# A nanobody against a helical face of a cellobiose-specific IIA component

A phenylalanine projected from a helix in the modelled site, meeting both CDR2 and the framework of the nanobody. It belonged to the target, the cellobiose-specific IIA component of a phosphotransferase system (PTS) from Mycoplasmatota.

Target sequence: MAKTWNFEEISFTIIAFAGEAKGHAMGAINAAKNGRFEEAENLIEEAEKSILTAEKTHMDIVSAEAGGEKITFPILFIHAEDQLLTTQTIILLAKEFIDVYKKIGK

Starting nanobody sequence: ELQLVESGGGLVQAGGSLTVSCAASGRTDEIDAMGWSRQAPGKERELVAVILDSGYSNYADTVKGRFTISRDNAKNTLYLQMNSLKPEDTAMYYCAAYTFGGGITSYWGQGTQVTVSG

Backbone model:
């Protein structure tokens, strides 16, 4: 059976999950800045949960194309992908900021 | 099985407000996100808003600032508060539920009609 990709729905939901993850990651940095390290670690966990759903959808599309399916997508999907990738980077940096605040805290 | 039932549509004057709702029942534990779409006569269906279990939401540019999506997880009910309605908001409004896995799978209700006059 032919698989139909609704890129508008995919893109809207990826952007939502990436936005949620970014909010959690930025909140984690703020918590660490104020010495609330347990809260910061919990927020990183929430960010990783949020972005995992978007990453899985991305991987499903990549796998279909690698398997020979021709896939055409709109500019909106490219925007969704840039939100996903930049948020992955923000999560990685938020973890580093937590470590920095732990080391410089008294 | 998952069922989605919309209600609350009707006739409203331009500039007015209306809230539509969607009751979800059945297999609701596998839903990753919910949302609203609309279809005006002779036009393609378009996404209006999406909301996650956390309450985080995303909106189409055409409704941003005027529409608010929300959900009551205890009642499995989704809402769309529509303010500052315009004649171009006239459409059949569909509740949607989304599950991820092998892409995205969407489930739809029957729709509720919103008509904006003036």

Every structure and every effect on binding described here was computed, not measured. Residues are numbered sequentially along each chain, not by an antibody scheme. Each trial made one substitution in the parent, meaning the best design up to that point.

At the start, the target's Phe12 lay against binder residues Leu47, Val50 and Ala60. CDR2 followed the helix toward target Glu20, while CDR3 reached from target Glu9 across to Thr53 and Asp60.

## The CDR2 face and the CDR3 glycines

L52F, in CDR2, made predicted binding much weaker. The binder's Leu52 had rested against target Ala16, Phe17 and Glu20, and with phenylalanine there the nanobody could not be placed reliably. A rigid ring was probably too bulky for that space.

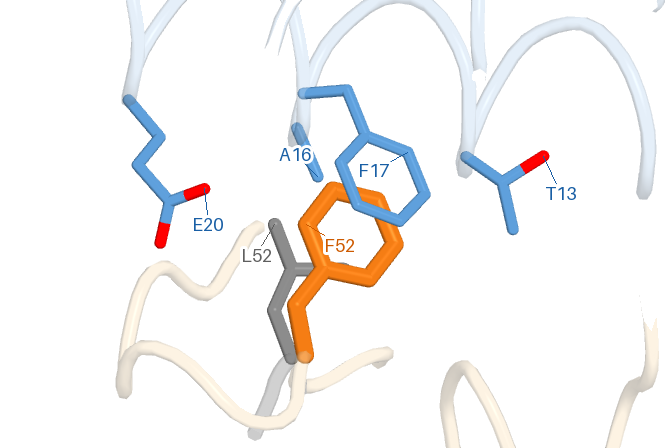
L52F overlaid on the parent's pose, with the old side chain in gray, the new one in orange and target Thr13, Ala16, Phe17 and Glu20 in blue. These views use one predicted model apiece and draw its polar contacts as dashes; the text counts only contacts that most of the models share.

G102I, in CDR3, was predicted to be strongly deleterious. The backbone of binder Gly102 had hydrogen-bonded to target Asp60, and the variant had no well-defined binding mode. A β-branched residue may have prevented the loop from taking the shape that bond required.

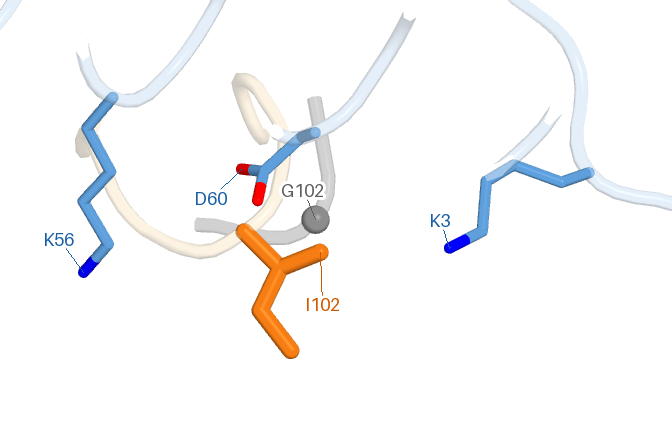
G102I overlaid on the parent's pose, near target Lys3, Lys56 and Asp60.

With V50A, predicted binding was far weaker. Val50 of CDR2 had sat against target Phe12 and Thr13, and the alanine variant gave only an uncertain complex. Removing the valine's methyl groups likely left a gap in the nonpolar packing.

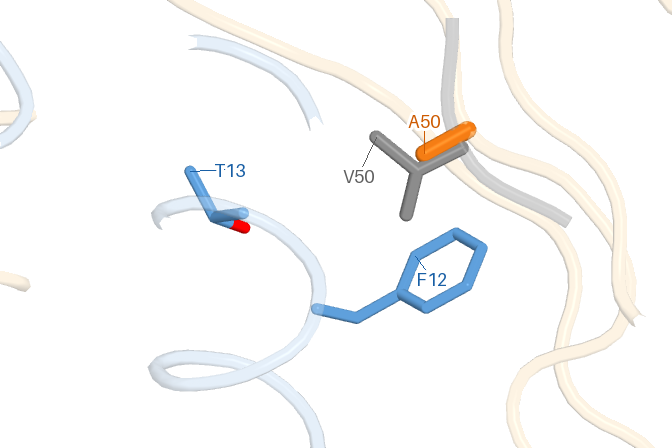
V50A beside target Phe12 and Thr13.

N58M, also in CDR2, was predicted to be deleterious. The binder's Asn58 had formed a hydrogen bond to the backbone of target Phe12, and no dependable arrangement emerged with methionine. The flexible side chain presumably gave up that bond without supplying enough packing in return.

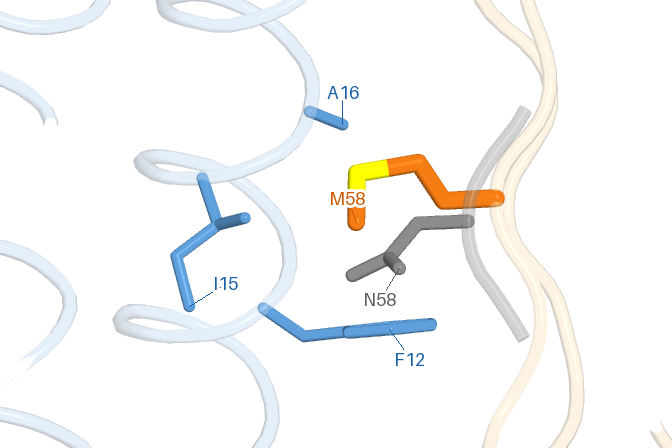
N58M with target Phe12, Ile15 and Ala16.

## Along the helix from target Glu9 to Glu20

Y98K, in CDR3, left predicted binding much weaker. The binder's Tyr98 had lain against target Glu9, and the lysine variant had no trustworthy placement. Lysine might look a natural partner for glutamate, but the result suggested that ring packing mattered more here than complementary charge.

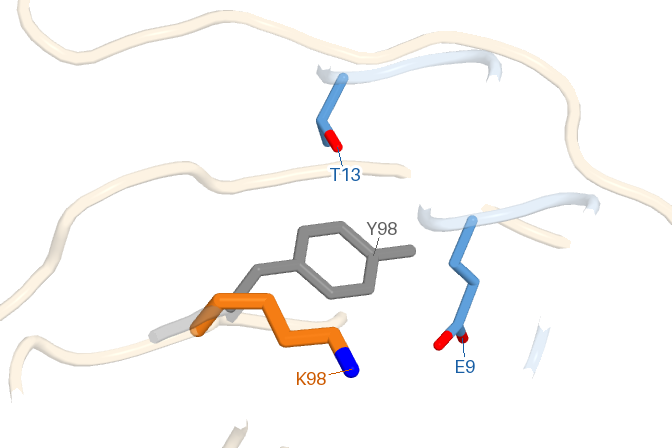
Y98K overlaid on the parent's pose, beside target Glu9 and Thr13.

The CDR2 substitution Y56H was predicted to be highly deleterious. Binder Tyr56 had covered target Ala16, Gly19 and Glu20, whereas histidine left the complex poorly defined. Alanine and glycine make a shallow patch on a helix, which the smaller, more polar imidazole may have covered less well.

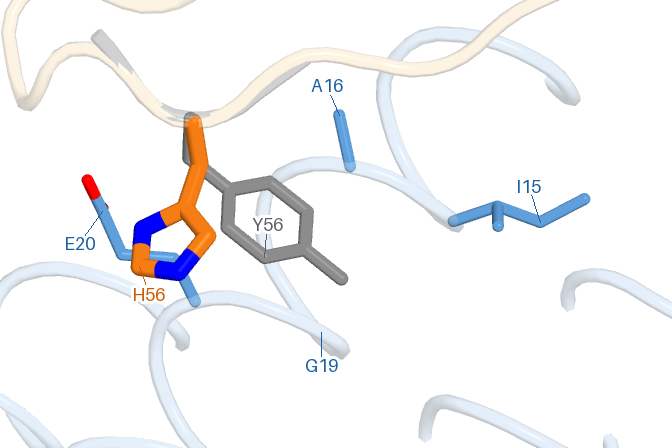
Y56H overlaid on the parent's pose, with target Ile15, Ala16, Gly19 and Glu20.

Predicted binding fell sharply with L52Y. The packing of binder Leu52 against target Ala16, Phe17 and Glu20 gave way to an unreliable model of the complex. Tyrosine thus behaved like phenylalanine, supporting the idea that this CDR2 position lacked room for a ring.

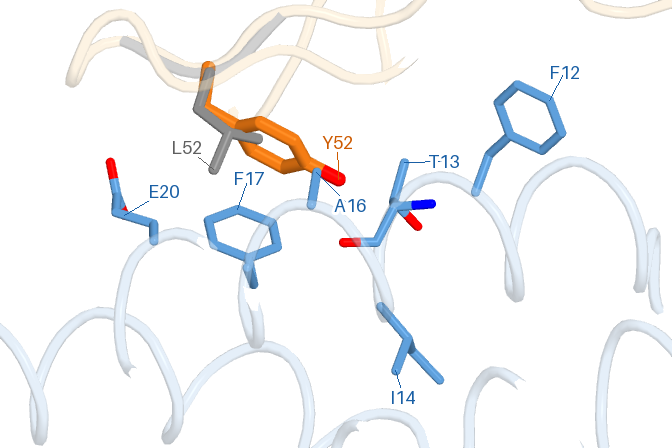
L52Y overlaid on the parent's pose, with target residues including Thr13, Ala16, Phe17 and Glu20.

Y98F was predicted to be beneficial and was carried forward. The binder's Phe98 leaned on target Glu9 just as the tyrosine had, so the contacts alone did not explain the gain. One reading, consistent with the lysine result, was that the ring did the useful work while the hydroxyl carried a desolvation cost.

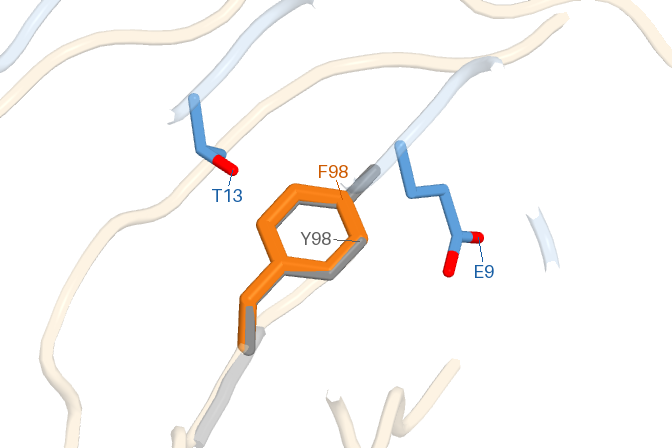
Y98F next to target Glu9 and Thr13.

Adding N58Y made predicted binding stronger, and the parent became Y98F+N58Y. Binder Asn58 had bonded to the backbone of target Phe12 and, in the Y98F background, touched Ala16. The tyrosine instead packed against target Phe12 and Ile15, while binder Val50 lost contact with target Thr13. A broad ring on that hydrophobic surface apparently repaid the lost hydrogen bond in a way methionine had not.

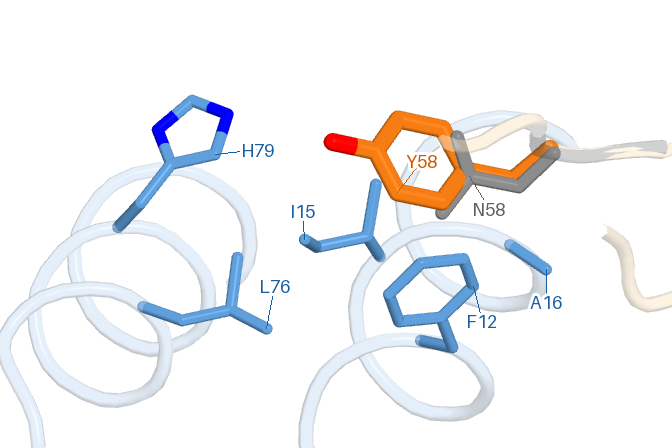
N58Y among target Phe12, Ile15, Ala16, Leu76 and His79.

L52I was predicted to be neutral, so leucine stayed. Isoleucine kept the contacts with target Ala16, Phe17 and Glu20. Elsewhere, binder Asp32, Ser54 and Phe100 gained packing against target Phe17, Glu20 and Thr57, respectively, without evident benefit. The position seemed to accept an aliphatic side chain of this size with either branching pattern.

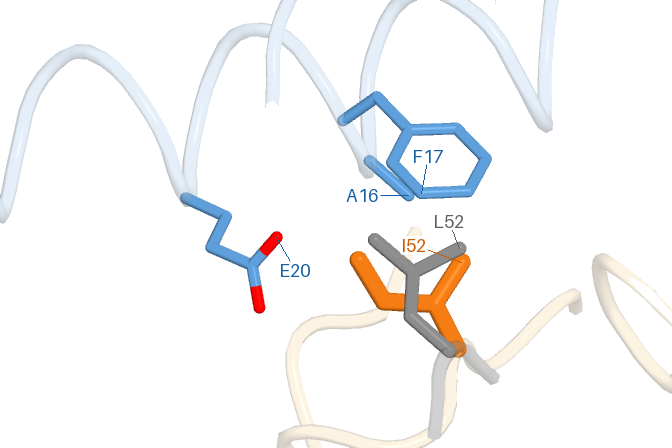
L52I beside target Ala16, Phe17 and Glu20.

## Around the site's glutamates

I104Y, in CDR3, left predicted binding essentially unchanged and was not kept. Like the isoleucine, the tyrosine lay against target Glu9 and Ile10, and it added a hydrogen bond to Glu9. Binder Phe100 gained contact with target Thr57, but the backbone of binder Gly103 lost its bond to target Asp60. These changes may have cancelled out.

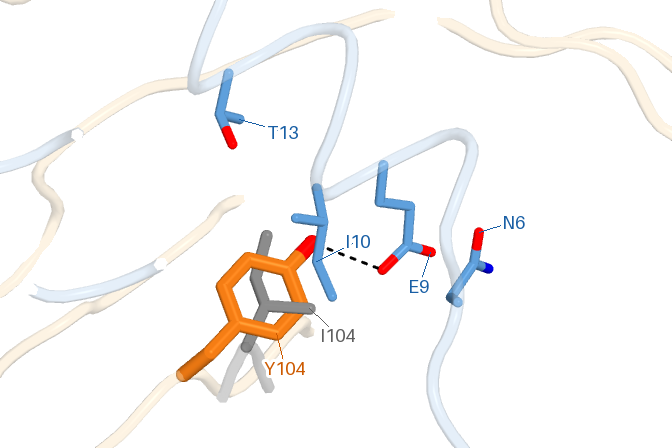
I104Y with target Asn6, Glu9, Ile10 and Thr13.

For S54I, in CDR2, predicted binding was much weaker. Binder Ser54 had hydrogen-bonded to target Glu20, and the variant could not be positioned with any certainty. Replacing a small hydroxyl-bearing residue with a branched hydrocarbon probably crowded the carboxylate and deprived it of a partner.

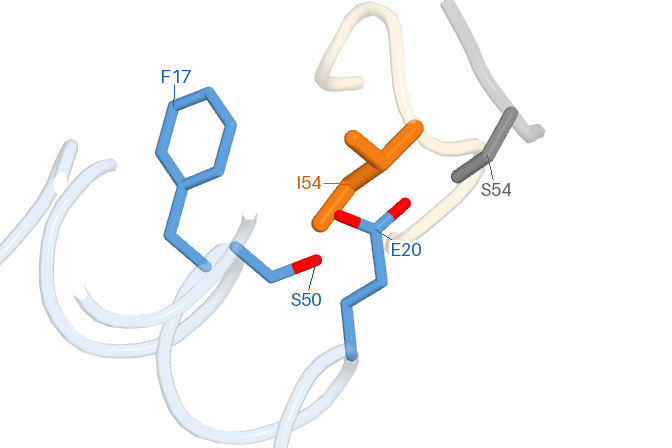
S54I overlaid on the parent's pose, near target Phe17, Glu20 and Ser50.

S106V, in CDR3, was predicted to be severely deleterious. In the parent, Ser106 made a hydrogen bond to target Glu9, and with valine no convincing complex formed in the model. A valine side chain cannot donate such a bond, which suggested that this glutamate also benefited from a small polar neighbor.

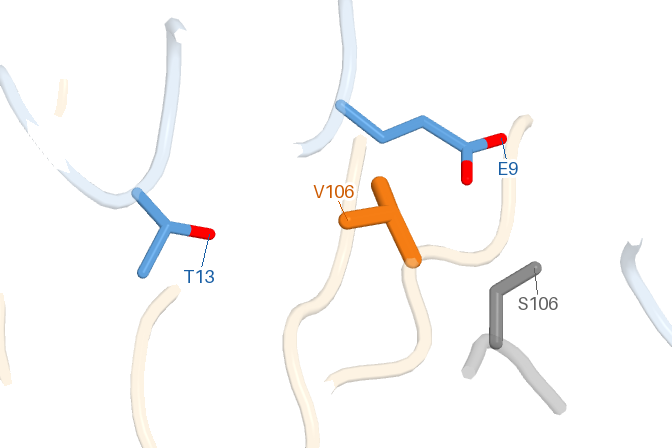
S106V beside target Glu9 and Thr13.

## CDR1 and CDR3 near target Thr53 and Thr57

D32Y, in CDR1, weakened predicted binding greatly. Binder Asp32 had only grazed target Phe17, yet the tyrosine variant had no reliable orientation on the target. So slight a contact did not explain the loss, although the ring may have crowded the interface or disturbed the neighboring loops.

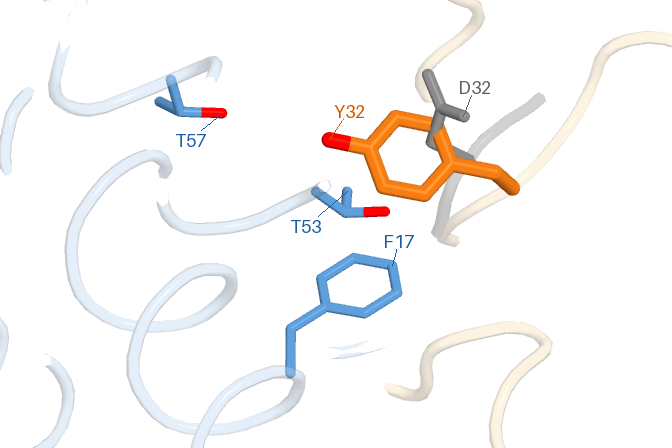
D32Y overlaid on the parent's pose, with target Phe17, Thr53 and Thr57.

F100H, in CDR3, gave stronger predicted binding and was incorporated into the parent. Binder Phe100 had contacted target Thr13, Phe17 and Thr53, whereas the histidine lay against target Lys56. Binder Asp32 now packed against target Phe17 and Thr53, and binder Ile104 reached target Thr57. The smaller, more polar ring may have suited the lysine and threonines here while letting its neighbors settle closer.

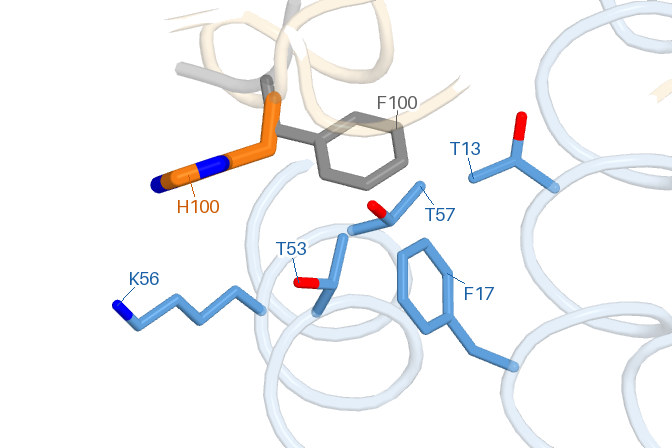
F100H among target Thr13, Phe17, Thr53, Lys56 and Thr57.

I104F was predicted to be neutral, and the parent was retained. Binder Ile104 had touched target Glu9, Ile10, Thr13 and Thr57, of which phenylalanine kept only Glu9 and Ile10. Binder Phe98 and His100 gained contact with target Thr13 and Thr53, respectively, and binder Trp108 hydrogen-bonded to target Glu9. Against that, binder Asp32 lost target Thr53, and the backbone of binder Gly102 lost its bonds to target Lys3 and Asp60. As with tyrosine, a ring here seemed to trade one set of contacts for another.

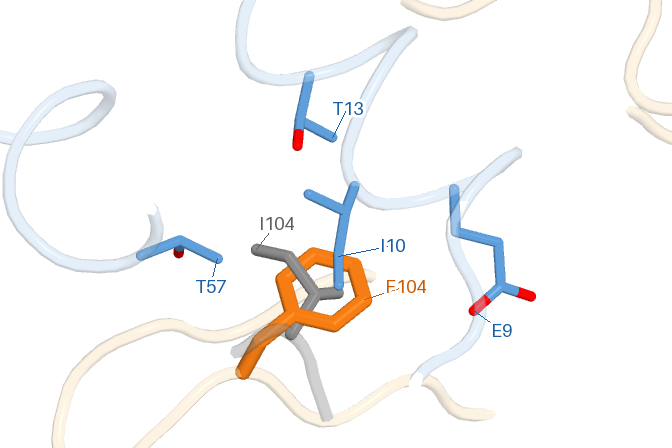
I104F with target Glu9, Ile10, Thr13 and Thr57.

## The interface as a whole

The best design of the series was N58Y+Y98F+F100H. Its predicted binding was much stronger than that of the starting nanobody, and its interface was modelled with confidence.

Final nanobody sequence: ELQLVESGGGLVQAGGSLTVSCAASGRTDEIDAMGWSRQAPGKERELVAVILDSGYSYYADTVKGRFTISRDNAKNTLYLQMNSLKPEDTAMYYCAAFTHGGGITSYWGQGTQVTVSG

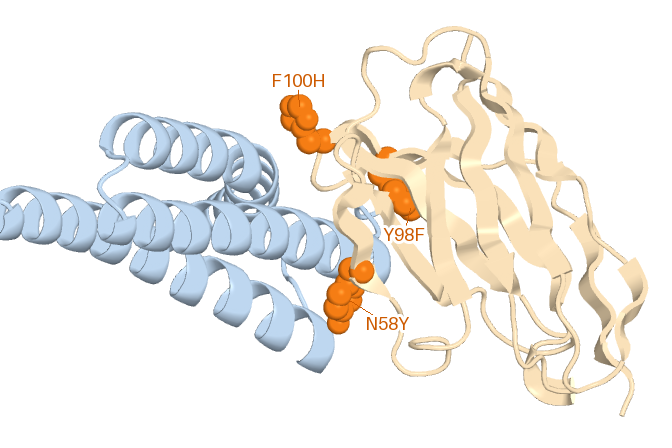
The whole final complex, with the target in pale blue, the binder in pale orange and the side chains that differ from the start as orange spheres.

The predictions favored a binder that enclosed target Phe12 with Leu47, Val50, Ala60 and a tyrosine at position 58, although Leu47 and Ala60 were never varied. Farther along the helix, they favored leucine or isoleucine at binder position 52 against target Ala16 and Phe17, and tyrosine at position 56 over target Gly19. Serines at binder positions 54 and 106 supplied hydrogen bonds to target Glu20 and Glu9.

In CDR3, the preferred residues were phenylalanine at 98 against target Glu9, histidine at 100 against target Lys56, and glycine at 102, whose backbone joined that of binder Gly103 in bonding to target Asp60. Binder position 104 was more permissive, taking isoleucine, phenylalanine or tyrosine about equally well.

The substitutions to avoid, on these predictions, were large rings at binder positions 32 and 52, branched hydrophobic residues at 54, 102 and 106, smaller replacements at 50 and 56, and flexible chains such as methionine at 58 or lysine at 98.